# Shaping a Helical Binder Around an Aromatic Patch and a Charged Loop

The target is a Sel1 repeat family protein from Alphaproteobacteria, possibly one domain of a longer chain. Its site poses a mixed chemical problem. Part of it is helical, with aromatic rings, small alanines and scattered charges. Beside this lies a loop rich in asparagine and proline that also carries an arginine. A binder must cover the greasy surface without leaving the charges poorly matched.

The binder is a 64-residue helical miniprotein. Both the structures and the binding outcomes described here were computed from models of the two proteins together; none was measured. Each mutant was compared with the template, meaning the best design so far, and its changes were kept only if binding was predicted to improve.

Target sequence: MGLNNPPRPSEASIWYGKAAEAGLPQAQHNLGLLRAEGRGVRKDIILAYFWLKVSSQKLISSRKALNNLHKSQKFSKDQIRKINQLLRAYYYKN

Starting binder sequence: MAKNLSPKQMAYLMKAYLASGDDEEAEQVLVENEGLSRAEARRKVRRMKAEYAEELARERRRRR

The two are predicted to dock like this:
Amino acid sequence: MGLNNPPRPSEASIWYGKAAEAGLPQAQHNLGLLRAEGRGVRKDIILAYFWLKVSSQKLISSRKALNNLHKSQKFSKDQIRKINQLLRAYYYKN
Amino acid sequence: MAKNLSPKQMAYLMKAYLASGDDEEAEQVLVENEGLSRAEARRKVRRMKAEYAEELARERRRRR
């Protein structure tokens, strides 16, 4: 009973979101991956990059995931601008 | 890295790990933040998974 509960990715994304907003690097990393894959949340490569970039300041795994995202995804000028806006806001407040 | 968590931060992270099926990571949080042995952490994660499964079942019954 409970040995292999099936994953609940949409619930996981909610809790990772709360933990990521609280500044927890592993949660930021995992939320970034969920957003990159669209697991339990709508796929959003802007938010994926943002969270992985934030967590990459603390986690080597996040830096590796960010590099993989760069290899697999081309970002438009508008997407880069939005990512930079999110990063600027995050680092100003934190 | 998962040290010095507030009770609220720990609860969020534990719930996230359990919902994603990341039991080993949940165990590590308990070891680092509650001072449990690995065996104690594993037992606590099993209890939390059972509680989580029961909570889900109750929610599904209520939504019918």

In the starting model, the binder's helix 1 lay along the target's Glu11, Ala12, Trp15, Tyr16 and Ala19, with its early part near Leu24. The binder's helix 3 sat by the target's loop, close to Asn5 and Arg8.

## The Trp15 face and the Arg8 edge

The first mutant had aspartate in place of Tyr12, in the binder's helix 1. Following this change, the target was predicted to be bound far worse than by the template. Tyr12 had packed against the target's Trp15, Lys18 and Ala19, whereas the aspartate had no reliably modelled position. A likely reason is that a small, charged side chain cannot replace an aromatic ring against a largely nonpolar surface. Tyr12 stayed.

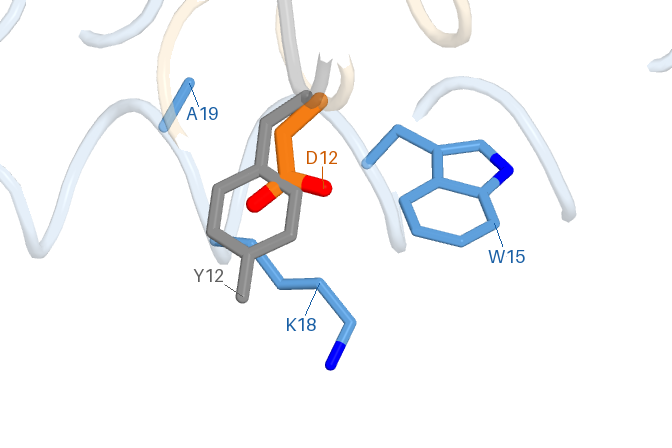
Aspartate in place of the binder's Tyr12 (old side chain gray, new one orange), with the target's Trp15, Lys18 and Ala19 in blue. Throughout, dashed lines are the polar contacts of just the one model drawn; only those that persist from model to model count as bonds in the text.

The next mutant carried glutamate in place of Tyr52, in helix 3. The change was a predicted gain for binding, and it was carried forward. Tyr52 had packed on the target's Arg8 and Glu11 and hydrogen-bonded to Glu11. Glutamate gave up those contacts and formed a salt bridge with Arg8. Pairing opposite charges probably suited this edge better than the tyrosine had.

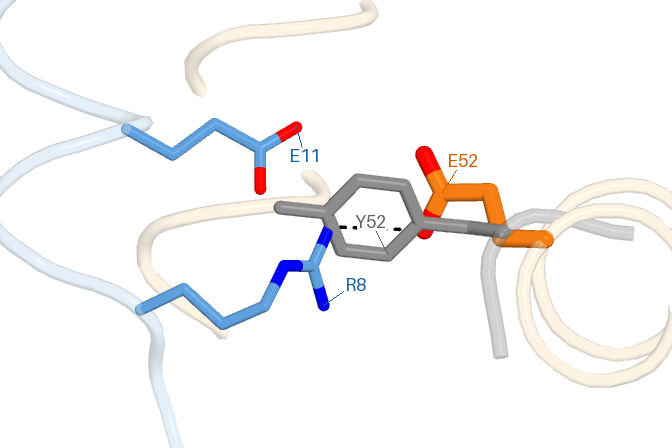
Glutamate in place of the binder's Tyr52, with the target's Arg8 and Glu11.

With Glu52 now in the template, glutamate was tried in place of Ala53, its neighbor in helix 3. For binding to the target, this change was predicted to be neutral, and Ala53 was retained. The alanine had only grazed the target's Leu3 and Asn5, and the glutamate touched Asn5 just as lightly. With so little contact on either side of the change, a small effect is unsurprising.

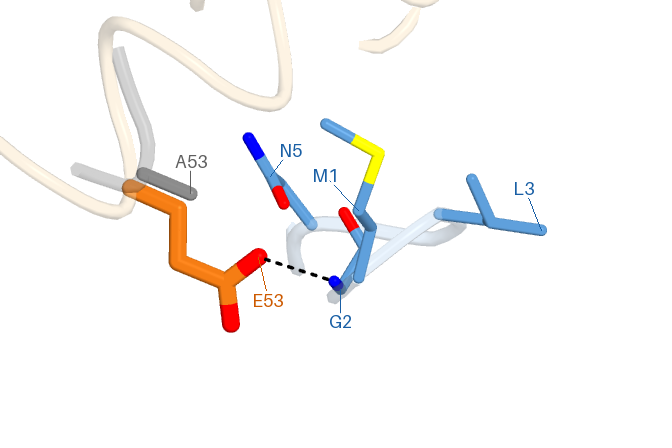
Glutamate in place of the binder's Ala53, near the target's Met1, Gly2, Leu3 and Asn5.

## The close-packed side of helix 1

A double mutant placed tyrosine at two helix 1 positions, in place of Gln9 and in place of Ala16. When both were introduced into the template, predicted binding declined sharply, so neither was kept. Gln9 had packed on the target's Leu24, and Ala16 on its Trp15 and Tyr16. Neither tyrosine could be placed with confidence. Tyrosine is much larger than alanine, so crowding at position 16 is one possible cause, but this pair cannot show which change did the harm.

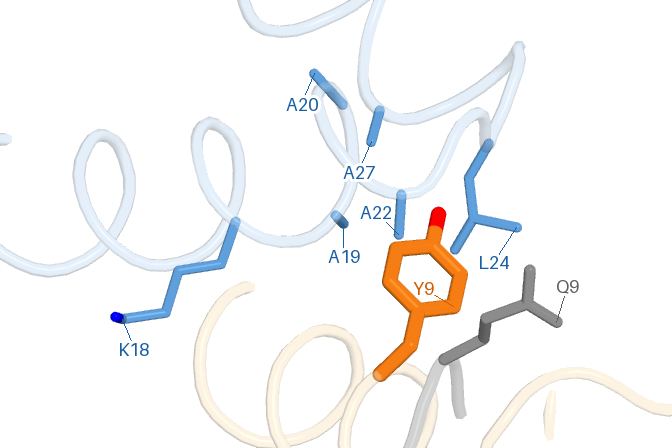
Tyrosine in place of the binder's Gln9, laid onto the earlier design's pose, with the target's Lys18, Ala19, Ala20, Ala22, Leu24 and Ala27.

Position 16 was then changed by itself, with valine in place of Ala16. Following this change, the target was predicted to be bound far worse than by the template. The alanine's packing on Trp15 and Tyr16 was again replaced by a side chain without a trustworthy pose. Valine is only modestly larger, which suggests that there was little spare room here. The alanine remained.

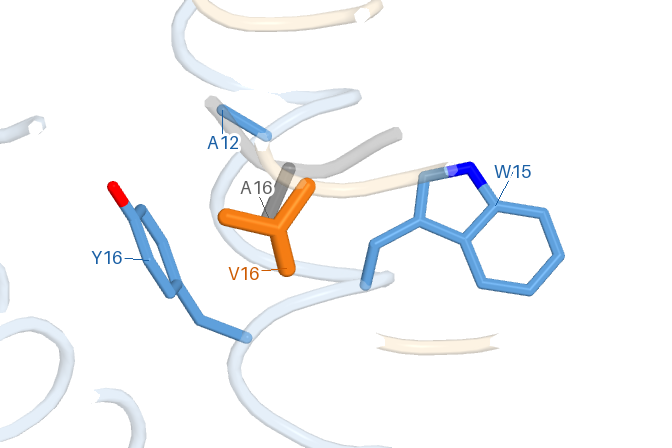
Valine in place of the binder's Ala16, with the target's Ala12, Trp15 and Tyr16.

Near the end of helix 1, alanine was put in place of Ser20. This was predicted to be binding-neutral, and the template kept its serine. Ser20 had hydrogen-bonded to the target's Tyr16, while the alanine packed against that same residue. The new nonpolar contact may roughly have paid for the lost polar one.

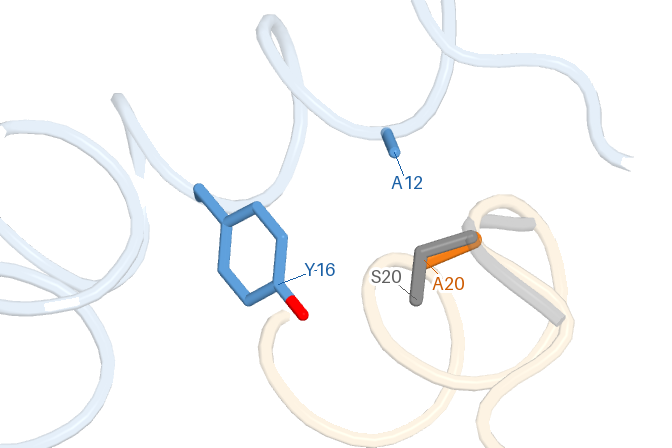
Alanine in place of the binder's Ser20, with the target's Ala12 and Tyr16.

Back in helix 3, alanine took the place of Leu56. For binding to the target, the change was predicted to be neutral, and it was not adopted. Leu56 had packed on Arg8 in the starting model, but in the current template it held no lasting contact with the target, and neither did the alanine. Trimming a side chain that was not engaged would be expected to cost little.

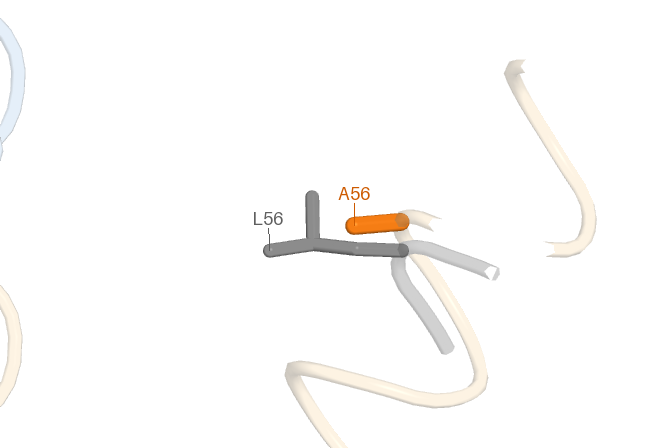
Alanine in place of the binder's Leu56, with no target residue close enough to be drawn.

## Position 12 and the helix 3 edge

The next mutant combined tryptophan in place of Tyr12 with arginine in place of Glu59, which lies farther along helix 3. When the two were introduced into the template, predicted binding improved, and both were carried forward. Trp12 packed on the same target residues as Tyr12 had: Trp15, Lys18 and Ala19. Position 59 had no steady contact before or after, while the binder's Ala19 gained packing on Arg8. The larger aromatic surface of tryptophan may have helped, but the two changes were never separated, so the gain belongs to the pair.

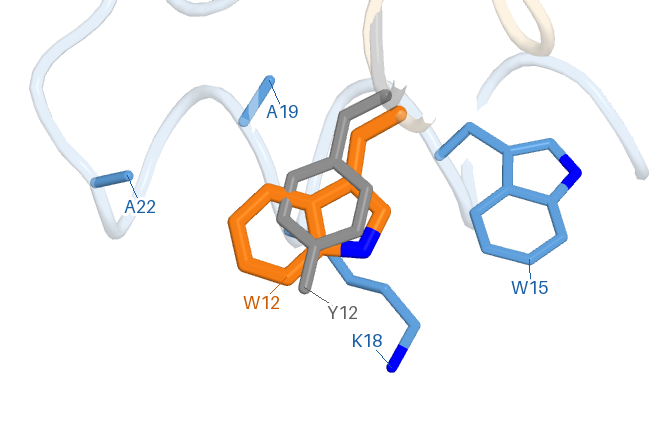
Tryptophan in place of the binder's Tyr12, with the target's Trp15, Lys18, Ala19 and Ala22.

A further double mutant had glycine in place of Ala16 and tyrosine in place of Glu52. Following these changes, the target was predicted to be bound worse than by the template, which was left as it was. Ala16 had packed on Trp15 and Tyr16; Gly16 instead made a hydrogen bond to Tyr16 through its own backbone. At position 52, the salt bridge with Arg8 gave way to a hydrogen bond and packing on the same arginine. Leu13 and Tyr17 of the binder gained contacts with Tyr16 and Asn30, respectively, and Ala19 lost its packing on Arg8. Loss of the charge pair is a plausible cause, though the glycine may also have contributed.

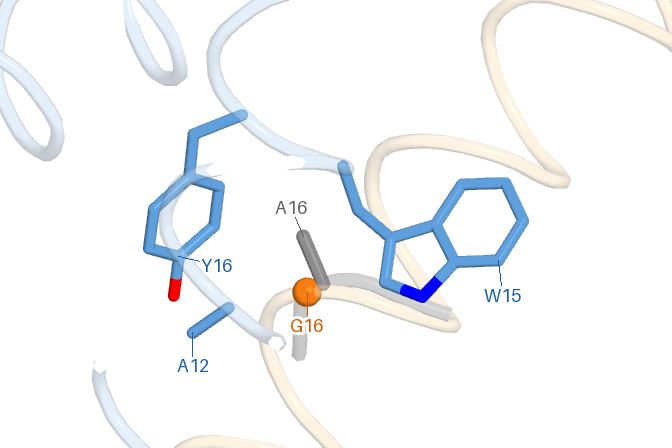
Glycine in place of the binder's Ala16, with the target's Ala12, Trp15 and Tyr16.

Glutamate in place of Ala53 was now tested again, this time beside Trp12 and Arg59. It was once more predicted to be binding-neutral, and alanine stayed in the template. Ala53 had brushed against Asn4 and Asn5, and the glutamate made only faint contact with Asn5. The position still seemed too peripheral for this change to matter much.

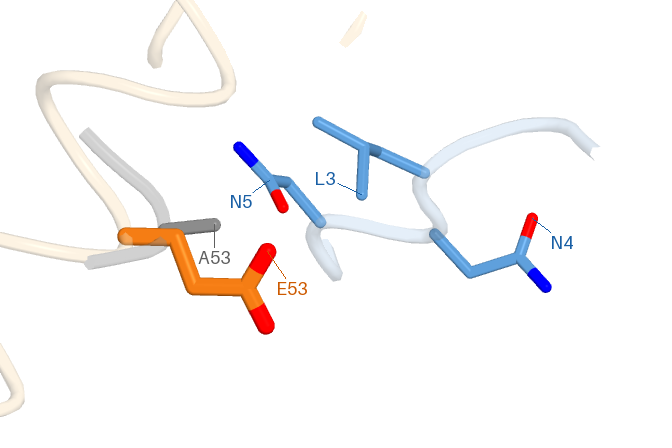
Glutamate in place of the binder's Ala53 in the updated template, with the target's Leu3, Asn4 and Asn5.

Alanine in place of Leu56 was also repeated in the updated template. For binding to the target, it was again predicted to be neutral, and Leu56 was kept. Neither side chain held a steady contact with the target, although the binder's Lys49 gained packing on Leu3. That extra contact had no visible effect on the prediction.

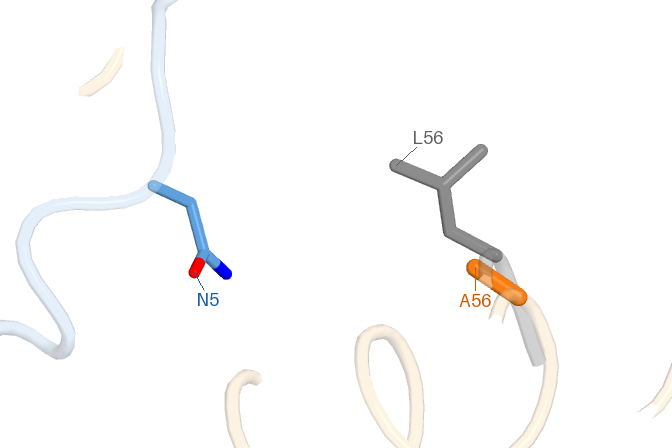
Alanine in place of the binder's Leu56 in the updated template, with the target's Asn5.

Next came tyrosine in place of Glu52 as a single change. When it was introduced into the template, predicted binding declined, and Glu52 was retained. The salt bridge with Arg8 was lost. Tyr52 packed on Arg8 and hydrogen-bonded to both Arg8 and Glu11, so it was hardly idle. Even so, those contacts apparently did not make up for the matched charges.

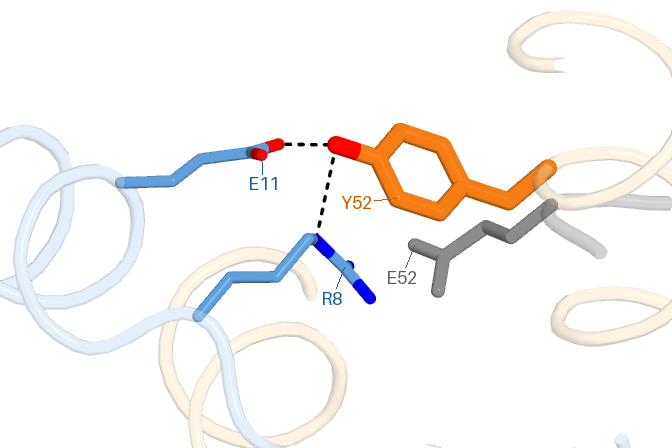
Tyrosine in place of the binder's Glu52, with the target's Arg8 and Glu11.

## The Leu24 end and the loop

Another pair joined tyrosine in place of Gln9 with histidine in place of Lys49, in helix 3. Following these changes, the target was predicted to be bound far worse than by the template, and both were dropped. Yet the contacts looked fuller. Tyr9 packed on Ala22 as well as Leu24, and His49 packed on Asn4 and hydrogen-bonded to Asn5 through its backbone, where Lys49 had only skimmed Asn4. The binder's Asp22 also gained a hydrogen bond to Tyr16. The contacts do not explain the decline, nor do they show which change caused it.

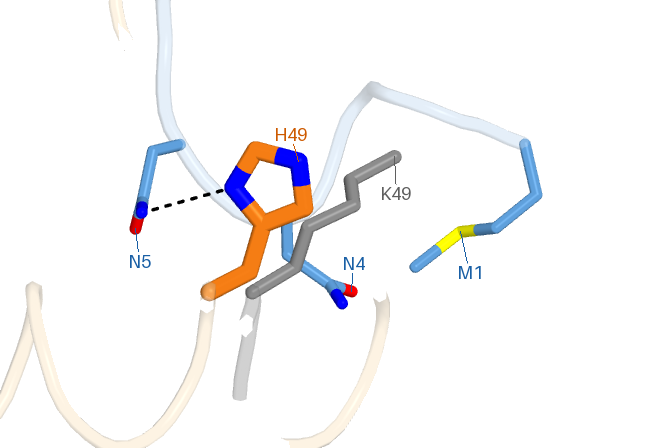
Histidine in place of the binder's Lys49, with the target's Met1, Asn4 and Asn5.

In helix 1, glutamate was placed where Leu18 had been. This change was a predicted loss for binding, and the leucine stayed. Leu18 had made only slight contact with Arg8, whereas Glu18 formed a salt bridge with Arg8 and a hydrogen bond to Asn5. At the same time, the binder's Ala19 lost its packing on Arg8. Because Glu52 already paired with that arginine, a second negative charge may have added little.

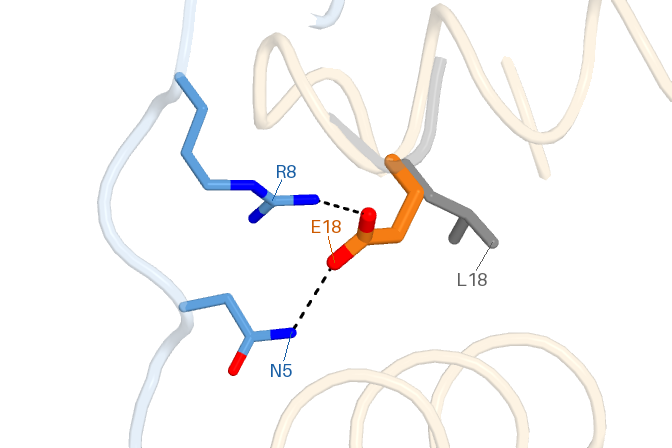
Glutamate in place of the binder's Leu18, with the target's Asn5 and Arg8.

Two helix 3 changes followed together: leucine in place of Lys49 and tyrosine in place of Ala53. For binding to the target, the pair was predicted to be strongly detrimental, and the template was unchanged. Both original residues had only light contact with the loop, Lys49 with Asn4 and Ala53 with Asn4 and Asn5. Neither replacement had a dependable pose, so the contacts offer no clear reason and cannot divide the blame.

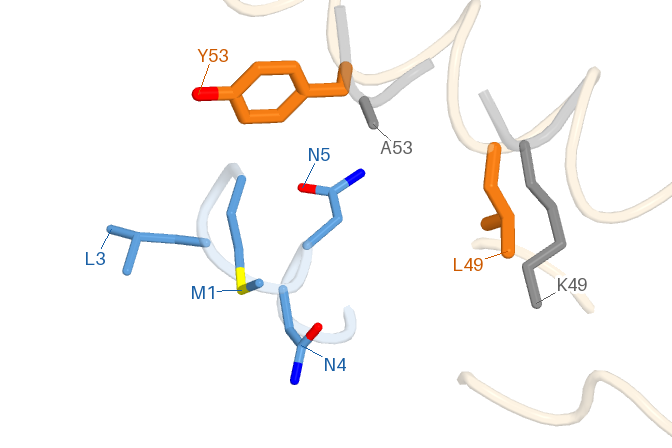
Tyrosine in place of the binder's Ala53 and leucine in place of its Lys49, with the target's Met1, Leu3, Asn4 and Asn5.

The next mutant had isoleucine in place of Leu5, in the loop before helix 1, and methionine in place of Leu13, within that helix. When both were introduced into the template, predicted binding held steady, and the leucines were kept. Ile5 had a weaker hold on Leu24 than Leu5 had. Met13, however, packed on Tyr16, Ala19, Leu24 and Ala27, where Leu13 had made only passing contact with Tyr16, Leu24 and Ala27. The binder's Leu56 also gained packing on Arg8. One nonpolar contact may have offset another.

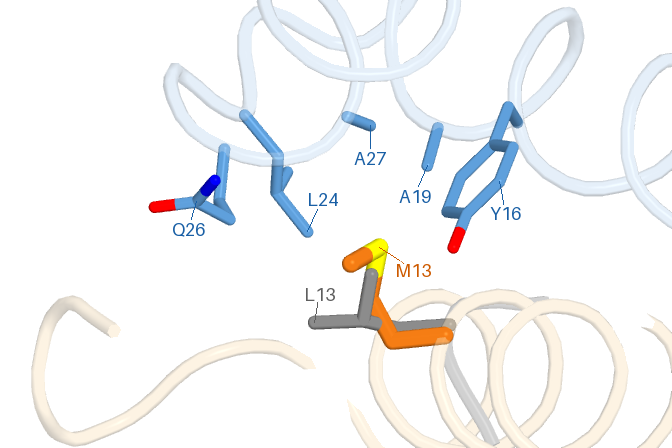
Methionine in place of the binder's Leu13, with the target's Tyr16, Ala19, Leu24, Gln26 and Ala27.

## The core of helix 1

Tryptophan in place of Lys15 was paired with valine in place of Asp22, just past the end of helix 1. Following these changes, the target was predicted to be bound far worse than by the template, so both were discarded. Lys15 had packed on the target's Trp15, and Asp22 had lightly touched Tyr16. Neither new side chain could be positioned reliably. The pair replaced two charged residues with nonpolar ones, but the model does not reveal which loss mattered, or why.

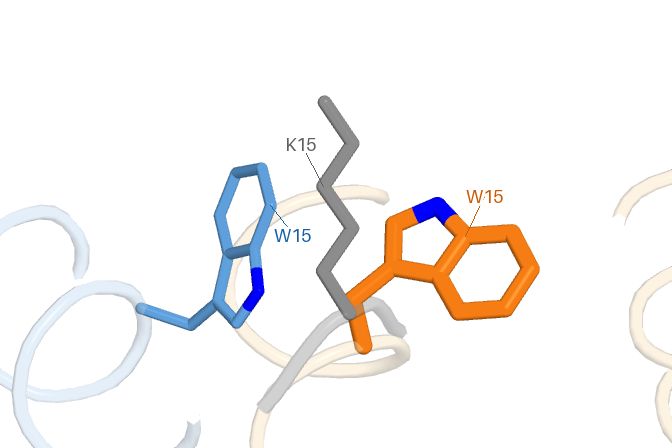
Tryptophan in place of the binder's Lys15, with the target's Trp15.

Another double mutant put leucine in place of Trp12 and valine in place of Ala16. The combination was a large predicted loss for binding, and the template kept both original residues. Trp12 had packed on Trp15, Lys18 and Ala19, and Ala16 on Trp15 and Tyr16; no confident placement emerged for either replacement. Valine at position 16 had already been very costly alone in an earlier template, so it could account for much of the decline. The effect of leucine remains unknown.

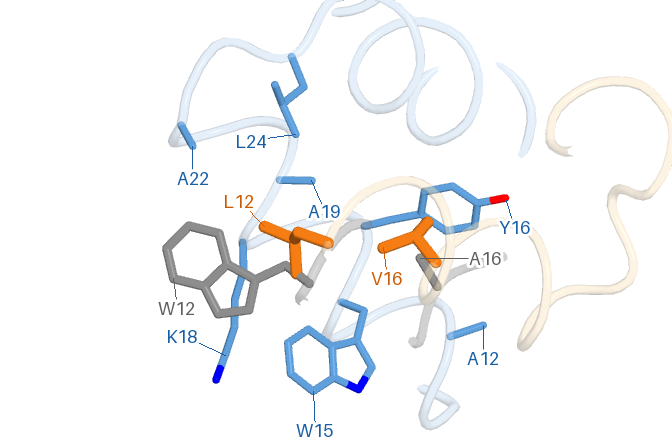
Leucine in place of the binder's Trp12 and valine in place of its Ala16, with the target's Ala12, Trp15, Tyr16, Lys18, Ala19, Ala22 and Leu24.

The last mutant had aspartate in place of Ala19, in helix 1, and aspartate in place of Glu52. For binding to the target, these changes together were predicted to be strongly detrimental, and neither was adopted. Ala19 had packed on Arg8, Glu11 and Ala12 while sharing a backbone-to-backbone hydrogen bond with Arg8. Glu52 had supplied the salt bridge to Arg8. Neither aspartate was modelled with confidence. A negative charge at position 19, near the target's Glu11, may have been unfavorable, but the shorter acid at position 52 could also have played a part.

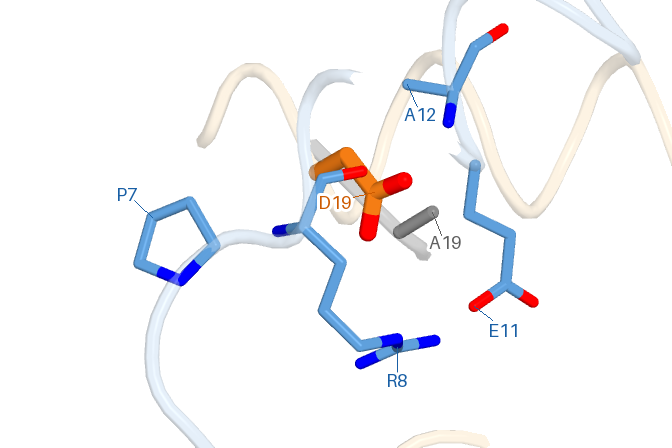
Aspartate in place of the binder's Ala19, laid onto the earlier design's pose, with the target's Pro7, Arg8, Glu11 and Ala12.

## The assembled interface

The best design overall was therefore the template carrying Trp12, Glu52 and Arg59. It was predicted to bind far better than the starting design.

Final binder sequence: MAKNLSPKQMAWLMKAYLASGDDEEAEQVLVENEGLSRAEARRKVRRMKAEEAEELARRRRRRR

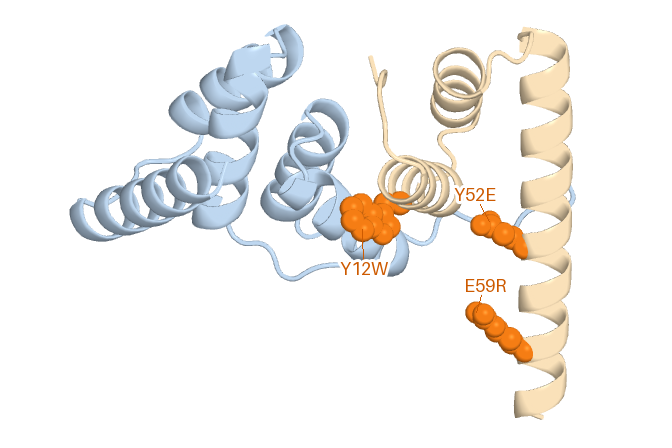
The whole final complex, with the target in pale blue, the binder in pale orange and the side chains that differ from the start shown as orange spheres.

## What this target wants from a binder

The predictions favor a helix laid closely along Trp15 and Tyr16 of the target, with an acidic side chain reaching Arg8 from a second helix. At binder position 12, they favor a large aromatic residue. Tyrosine served, aspartate failed badly, and tryptophan belonged to an improved pair whose credit cannot be divided.

Position 16 calls for a small side chain. Alanine fits, and valine was very costly on its own. Tyrosine and glycine appeared only in weaker pairs, so their separate effects are uncertain. Alanine is also the safe choice at position 19, where it packs closely; aspartate there was tested only alongside a change at position 52.

At position 52, glutamate was favored over tyrosine in both directions of the exchange, which makes the salt bridge with Arg8 the clearest polar lesson. More charge near that arginine is not automatically better, since glutamate at position 18 was predicted to weaken binding despite forming a salt bridge of its own.

Near Leu24, nonpolar side chains at positions 5 and 13 suit the surface, and the isoleucine and methionine pair was tolerated. Tyrosine at position 9 is best avoided for now, though it was never tested alone. Lysine at position 15 and aspartate at position 22 are sensible to keep, since replacing both together was very costly.

Elsewhere there is more freedom. Position 20 accepted serine or alanine, position 53 accepted alanine or glutamate, and position 56 accepted leucine or alanine. Position 49 deserves more care, because both of its replacements appeared in pairs with large predicted losses. The broader lesson is to match the chemistry and the available space before adding contacts, since several mutants gained contacts and were still predicted to bind less well.